The target was S-adenosylmethionine tRNA ribosyltransferase from Actinomycetes.

Target sequence: MGLGEEIVDKLAARKPESSICPSDVARDHGDDWRDLMDDVRAAAAELAAAGTVIITQGDREVDMAAAKGPIRIRRGPKWQD

Starting nanobody, numbered sequentially along the chain: QVQLVESGGGLVQPGGSLRLSCAASRSIRIFLSMGWYRQAPGKERESVASHTFLRPIEYADSVKGRFTISRDNAKNTVYLQMNSLKPEDTAVYYCTTKRWSSKTPSWGQGTQVTVSS

Backbone model:
């Protein structure tokens, strides 16, 4: 519910080519934000499945389930203005 | 684990209204889905209202147009507004949630709603 909308809102507030990381969303939730990282990653994966965002590492689009290490979240092909 | 506590149940006449509340011990922003189930005596537990991210809100046919699920993120609370109540709505109502990172839903203890003349 809220985390998926927060990812979208964060990206919408930036230029279309911009990216965010999961901690950019999680940190809005206070001092225990690290506990939310798996929730934010799961929300990003659901948005990616819908085409609303894509998950990247460097210049490559990656599958969240197969990704190792830090990822970035970007607007996807089905992004709605 | 997320703890859920329902309140707002009670005895009400047919045609009346109640608003159920479900207070969560964690921010409700972490939920992939939220919902209300009910169980009447001698019957199986049934879904009443549910909302999963990127899906339409779903209501049981028997409550469509009368019940509304909603949330208040600032209060970490999920609501069920129940209007035009009927005797067949008599049941224990349970709140349930599933956070994004978990396969197992959390359940409240339930609140009794009794609709009687």
């Amino acid at each position: 519910m809220g985390l998926g909308e927060e990812i979208v809102d964060k990206l919408a507030a930036r230029k279309p080519e911009s990216s965010i990381c999961p901690s950019d969303v999680a940190r809005d939730h206070g001092d225990d934000w690290r506990d939310l990282m798996d929730d934010v990653r799961a929300a990003a994966a659901e948005l990616a499945a819908a085409g609303t965002v894509i998950i990247t590492q460097g210049d490559r689009e990656v599958d969240m389930a197969a990704a190792k290490g830090p990822i970035r979240i970007r607007r996807g092909p089905k992004w709605q203005d | 684990q997320v703890q859920l506590v329902e309140s707002g149940g009670g005895l009400v006449q047919p045609g009346g209204s109640l608003r159920l509340s479900c207070a969560a011990s964690r921010s409700i922003r972490i939920f992939l889905s939220m919902g209300w189930y009910r169980q009447a005596p001698g019957k199986e537990r049934e879904s009443v209202a549910s909302h999963t991210f990127l899906r339409p809100i779903e209501y049981a046919d028997s409550v469509k147009g009368r019940f509304t699920i909603s949330r208040d993120n600032a209060k970490n609370t999920v609501y069920l507004q129940m209007n035009s109540l009927k005797p067949e709505d008599t049941a224990v109502y349970y709140c349930t949630t599933k956070r994004w990172s978990s396969k197992t839903p959390s359940w409240g203890q339930g609140t009794q709603v009794t609709v009687s003349s």

Every structure and change in binding described here was computed, not measured.

The first mutant was p.Arg99Lys, in the binder's CDR3, where arginine formed salt bridges with the target's Asp35 and Asp39. Once lysine was in the sequence, predicted affinity was far lower, and the complex could not be modelled reliably. The charge was conserved, so arginine's longer reach and forked tip probably mattered. The starting design remained the current lead.

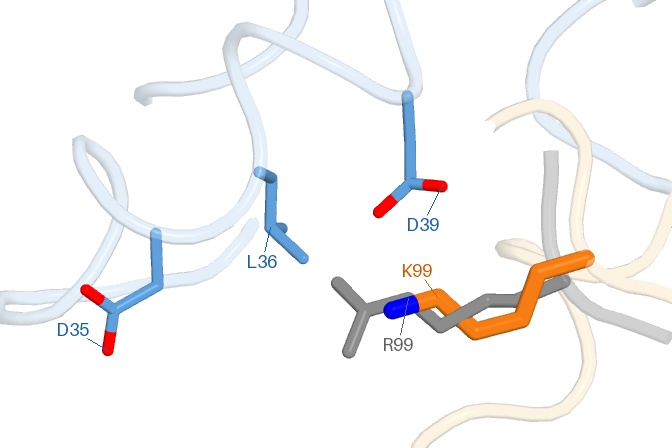
The p.Arg99Lys substitution near target Asp35 and Asp39, with the old side chain in gray, the new one in orange and target residues in blue. Each close-up shows one of several predicted models, with close polar atoms joined by dashes; only those that persist from model to model count as bonds in the text.

In CDR1, p.Leu32Arg replaced a leucine that only grazed the target's Met1. The prediction was that this strengthened binding, and the mutant became the current lead. Arg32 formed a salt bridge with the target's Glu46, while the binder's Arg29 lost its packing on target Gly2. Reaching an acidic helix residue may have helped.

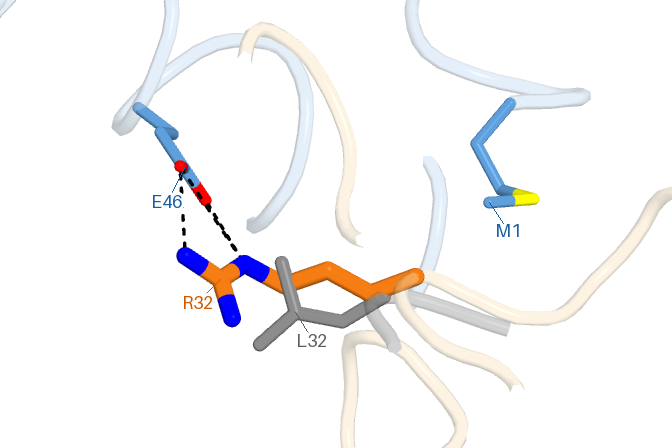
The p.Leu32Arg substitution with target Met1 and Glu46.

Next door, p.Ser33Asp changed another residue that just brushed the target's Met1. In this mutant, modelled binding was preserved, and the lead stood. Aspartate found no lasting partner. The binder's Arg29 and Asn73 gained hydrogen bonds to target His29 and the Met1 backbone, respectively, but its His51 and Phe53 left Met1, perhaps an even trade.

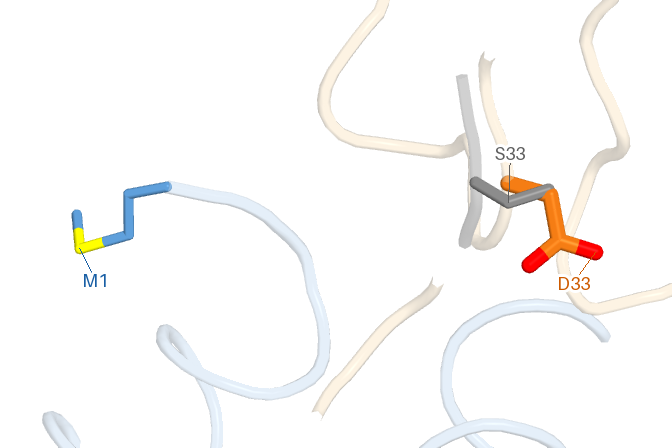
The p.Ser33Asp substitution with target Met1.

In CDR2, p.Phe53Tyr added a hydroxyl to a ring that lay against the target's Met1, Gly4, Glu46 and Leu47. With tyrosine in the binder, computed affinity held, so phenylalanine stayed. The new ring kept all that packing except at Glu46, and the binder's Arg29 gained a hydrogen bond to target His29. Either aromatic ring seemed to suit this patch.

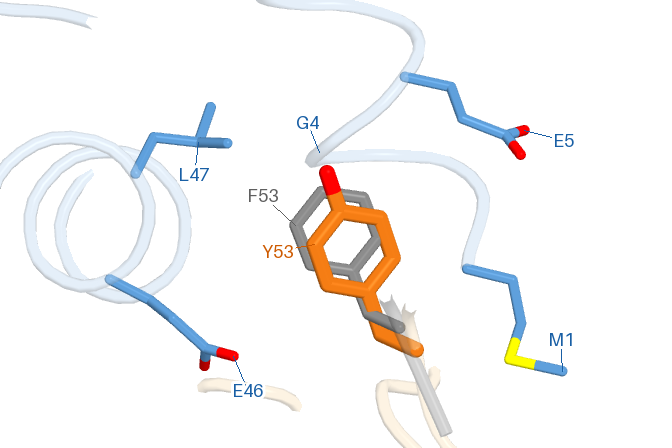
The p.Phe53Tyr substitution with target Met1, Gly4, Glu46 and Leu47.

Back in CDR3 came p.Ser101Lys. Serine nestled against the target's Asp38 and Asp39, hydrogen-bonding to Asp39 through both backbone and side chain. The mutant was predicted to be a far worse binder and was dropped. It had no dependable docked structure. Lysine's charge complemented the aspartates, but its long chain probably did not fit so close a contact.

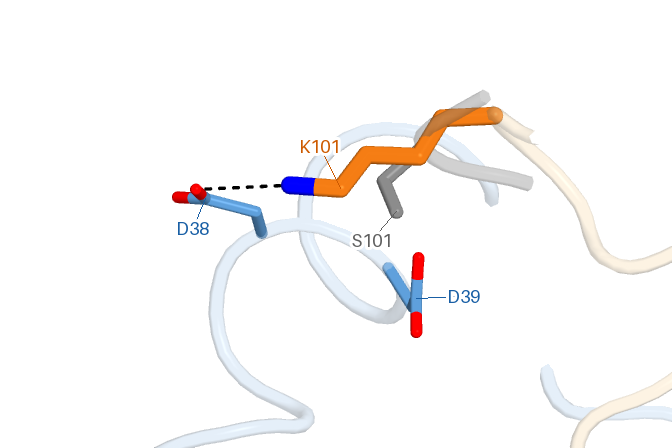
The p.Ser101Lys substitution with target Asp38 and Asp39.

With p.Arg32Ser, serine replaced the arginine paired with the target's Glu46. Predicted binding was on par with that of the current lead, which kept its arginine. Ser32 only skimmed target Met1. The binder's Arg29 and Arg99 gained packing on target Gly2 and Asp39, while its Ile30 left target Leu36 and its Trp100 lost a backbone hydrogen bond to Asp39. The salt bridge thus looked dispensable, and the earlier gain may have owed something to removing leucine.

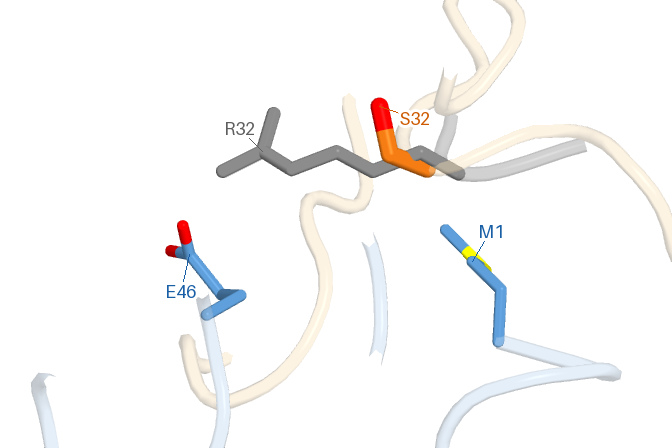
The p.Arg32Ser substitution with target Met1 and Glu46.

The substitution p.Phe53Gly removed the ring resting on the target's Met1, Gly4, Glu46 and Leu47. Once glycine was there, computed affinity was lower, and the lead was unchanged. Gly53 made a backbone-to-backbone hydrogen bond with Met1, and the binder's Arg99 packed on target Asp39. Neither apparently made up for the surface that an aromatic ring had covered.

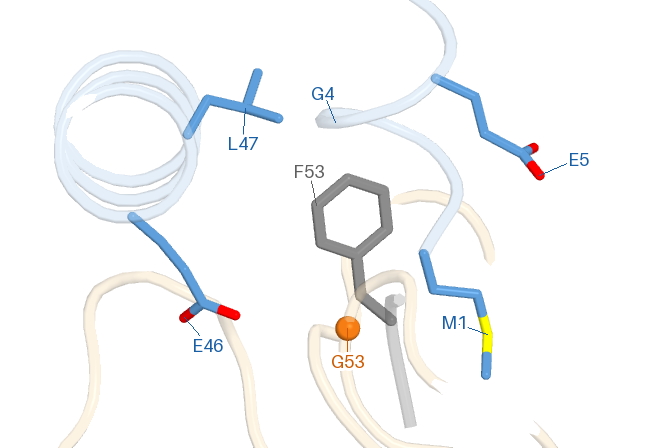
The p.Phe53Gly substitution with target Met1, Gly4, Glu46 and Leu47.

In CDR1, p.Phe31Leu altered a residue that, in the current lead, made only glancing contact with the target's Met1. The expectation was that binding stayed the same, and the substitution was not kept. Leucine lightly touched target Met1 and Gly2, suggesting that the ring had contributed little.

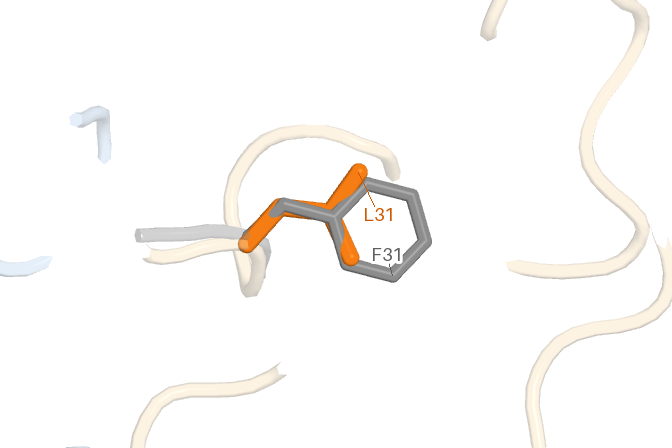
The p.Phe31Leu substitution, with no target residue close enough to be drawn.

Then p.Ser101Asn replaced the serine that sat on the target's Asp38 and Asp39 and hydrogen-bonded to the latter. Modelled binding was preserved in this mutant, and serine stayed. Asparagine kept the packing and the backbone hydrogen bond, but not the side-chain one. Nearby, the binder's Arg99 packed on Asp39, and its Trp100 reached target Met1 and traded packing on Glu46 for a hydrogen bond. A compact polar residue seemed to be enough.

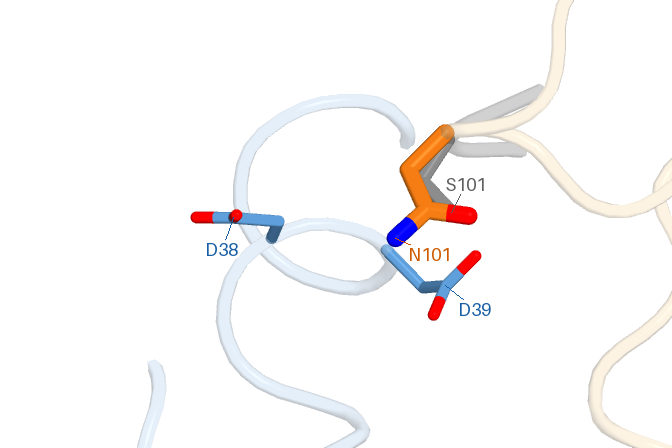
The p.Ser101Asn substitution with target Asp38 and Asp39.

In CDR2, p.His51Tyr enlarged a ring that leaned on the target's Met1. With this substitution in the binder, predicted affinity held, leaving the lead in place. Tyrosine only grazed target Glu5. The binder's Phe53 also left Met1, while its framework Asn73 bonded to the Met1 backbone. Contacts at this end of the target appeared interchangeable.

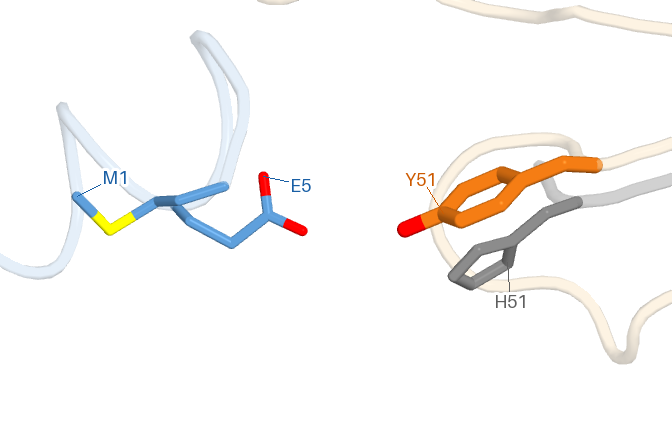
The p.His51Tyr substitution with target Met1 and Glu5.

Further along CDR2, p.Leu54Lys put a charge where leucine had no persistent contact with the target. It was predicted to be a neutral change and was set aside. Lysine found no partner either. The binder's Arg99 lost its salt bridge to target Asp35, which suggested that this particular pairing was expendable.

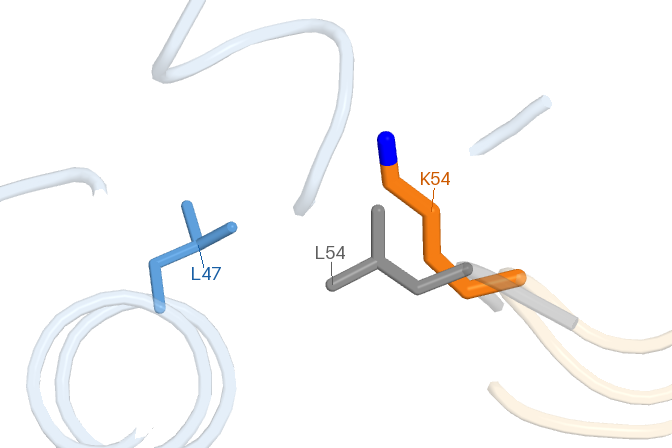
The p.Leu54Lys substitution with target Leu47.

In CDR3, p.Trp100Tyr replaced a tryptophan that packed on the target's Leu3, Asp39, Ala42, Ala43 and Glu46, with its backbone hydrogen-bonded to Asp39. Computed binding was better than that of the current lead, and this mutant took over, carrying Arg32 with it. Tyrosine kept those contacts except Glu46, on which the binder's Leu54 now packed, and added a hydrogen bond to the target's Met1 backbone. Its ring probably still filled the site between the helices, while its hydroxyl reached an exposed peptide group.

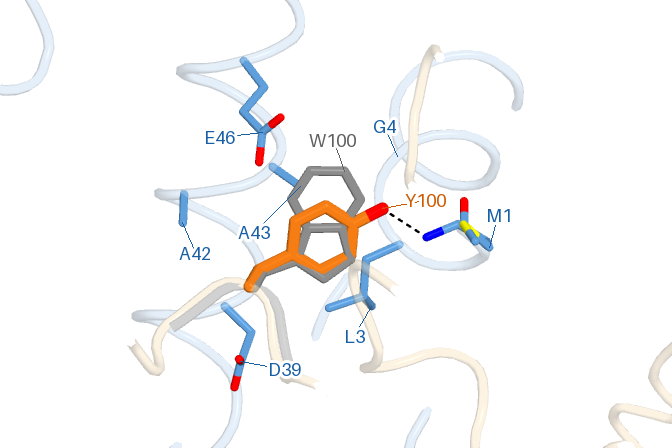
The p.Trp100Tyr substitution with target Met1, Leu3, Asp39, Ala42, Ala43 and Glu46.

With p.Tyr100Ile, a branched aliphatic chain replaced the ring that covered the target's Leu3, Asp39, Ala42 and Ala43 and bonded to Met1. Once isoleucine was present, predicted affinity was far lower, so tyrosine stayed. No trustworthy complex emerged. Hydrophobicity alone seemed insufficient without an aromatic ring's reach and flat face.

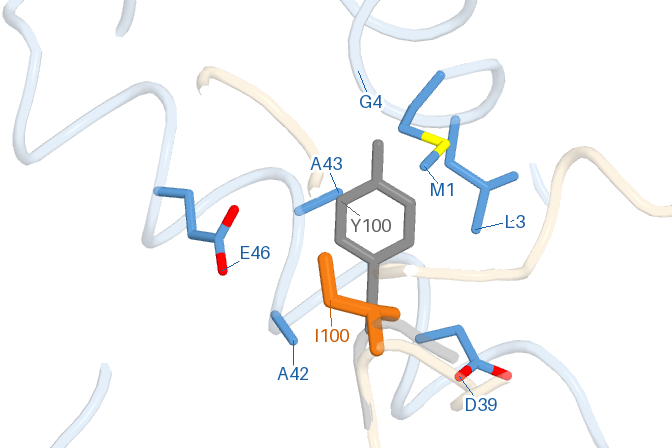
The p.Tyr100Ile substitution with target Met1, Leu3, Asp39, Ala42 and Ala43.

The substitution p.Tyr100Val put a smaller residue into that same site among the target's Leu3, Asp39, Ala42 and Ala43. The prediction was that it weakened binding greatly, and it was discarded. The binding mode was again uncertain. Valine presumably left much of the site empty.

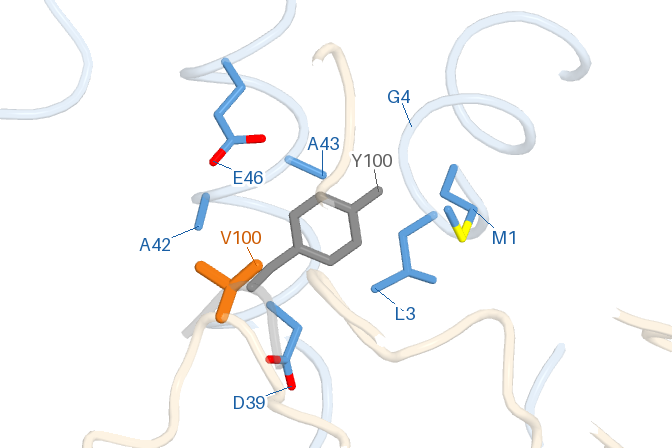
The p.Tyr100Val substitution with target Met1, Leu3, Asp39, Ala42 and Ala43.

In CDR1, p.Arg29Ile replaced a well-connected arginine. It packed on the target's Gly2 and His29, hydrogen-bonded to His29, formed a salt bridge with Glu6 and paired backbone to backbone with Leu3. In this mutant, modelled binding was enhanced, and it became the current lead.

Isoleucine gave up the side-chain polar bonds, kept the rest and added packing on Leu3. The binder's Ile30 shifted from target Leu3 and Leu36 to Asp39, its Phe53 reached Glu5, its Asn73 bonded to the Met1 backbone, and its Arg26 lost a salt bridge to Asp35. A snug nonpolar fit may have been worth more than exposed charge pairs, which compete with water.

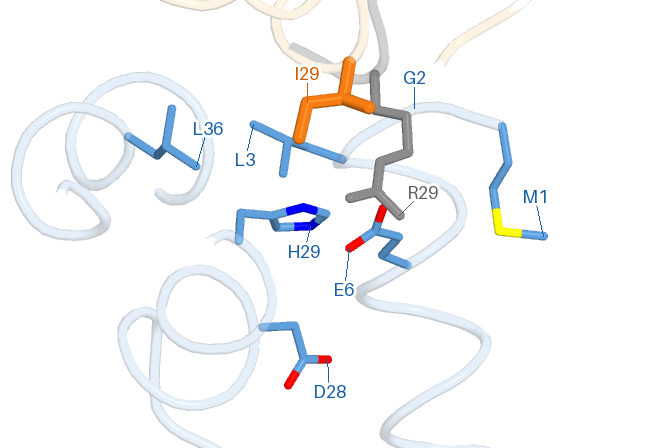
The p.Arg29Ile substitution with target Gly2, Leu3, Glu6 and His29.

Next came p.Tyr100Lys. In the current lead, tyrosine packed on the target's Leu3, Asp39 and Ala43 and hydrogen-bonded to the Gly4 backbone. With lysine in the binder, computed affinity fell sharply, and the lead stood. The mutant could not be placed on the target with confidence. Despite the nearby acids, a flexible, charged chain was probably a poor substitute for a ring in this partly nonpolar site.

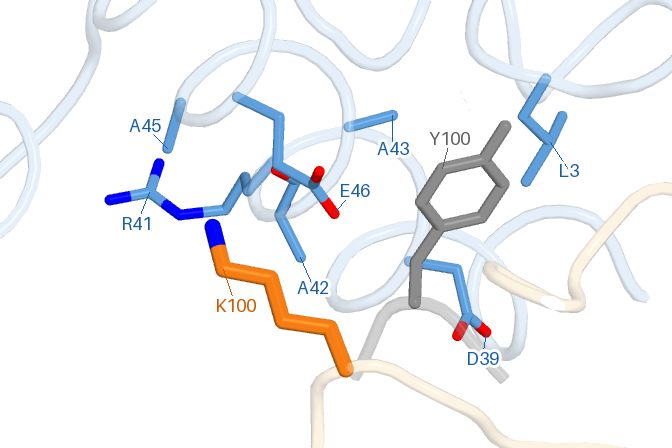
The p.Tyr100Lys substitution, laid onto the earlier design's pose, with target Leu3, Asp39, Ala42, Ala43 and Glu46.

In CDR2, p.Leu54Val shortened a leucine that now lightly touched the target's Glu46, Leu47 and Ala50. The mutant was predicted to be a far worse binder, so leucine stayed. Valine made no stable contact, and the binder's Phe53 left Glu46. Meanwhile its Arg71 gained packing on target Met1 and a salt bridge to Glu5, and its Tyr100 reached Ala42. These shifts did not explain so large a loss. Since lysine had been tolerated in an earlier lead, valine's branching near the backbone may have disturbed the loop.

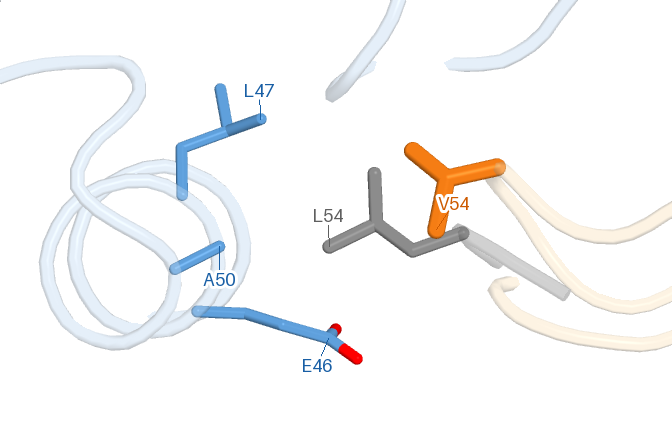
The p.Leu54Val substitution with target Glu46, Leu47 and Ala50.

With p.Ile29Leu, an isomer replaced the isoleucine that packed on the target's Gly2, Leu3 and His29 and paired with the Leu3 backbone. Predicted binding was worse than that of the current lead, which was retained. Leucine kept the same partners. However, the binder's Met34, His51 and Phe53 moved onto target Met1, its Phe53 left Glu5, and its Asn73 lost the hydrogen bond to Met1. The contacts gave no clear cause, though side-chain shape may have influenced how the target's first residues settled.

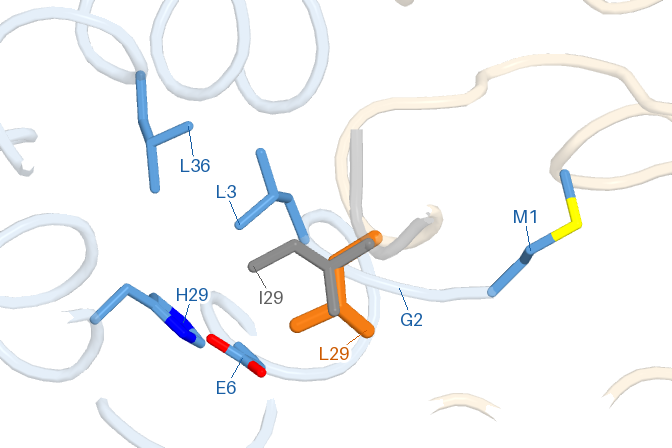
The p.Ile29Leu substitution with target Gly2, Leu3 and His29.

The best design overall was therefore p.Arg29Ile/p.Leu32Arg/p.Trp100Tyr. It had a confidently modelled interface and was predicted to bind far better than the starting nanobody.

Final sequence: QVQLVESGGGLVQPGGSLRLSCAASRSIIIFRSMGWYRQAPGKERESVASHTFLRPIEYADSVKGRFTISRDNAKNTVYLQMNSLKPEDTAVYYCTTKRYSSKTPSWGQGTQVTVSS

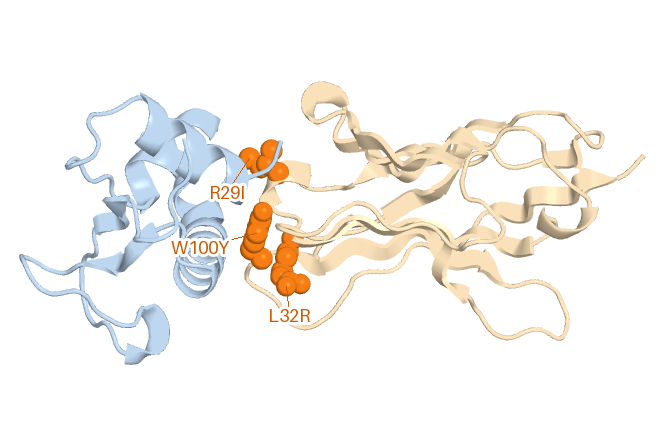
The whole final complex, with the target in pale blue, the binder in pale orange and the side chains that differ from the start as orange spheres.

Taken together, the predictions favored a binder anchored by CDR3 around the target's Asp39. That meant arginine at binder position 99 for the salt bridge, an aromatic residue at 100, preferably tyrosine, against target Leu3 and Ala43, and a compact polar residue, serine or asparagine, at 101. In CDR1, they favored isoleucine at 29, over arginine or leucine, against target Gly2, Leu3 and His29. Arginine at 32 paired with target Glu46, although serine did about as well. In CDR2, they favored an aromatic ring at 53 over target Gly4 and Leu47, with leucine kept at 54. The substitutions tried at 31, 33 and 51 made little predicted difference.

The things to avoid were lysine at 99, 100 or 101, small or aliphatic residues at 100, glycine at 53 and valine at 54. Acidic as this surface was, the predictions rewarded side chains of the right shape more consistently than positive charge.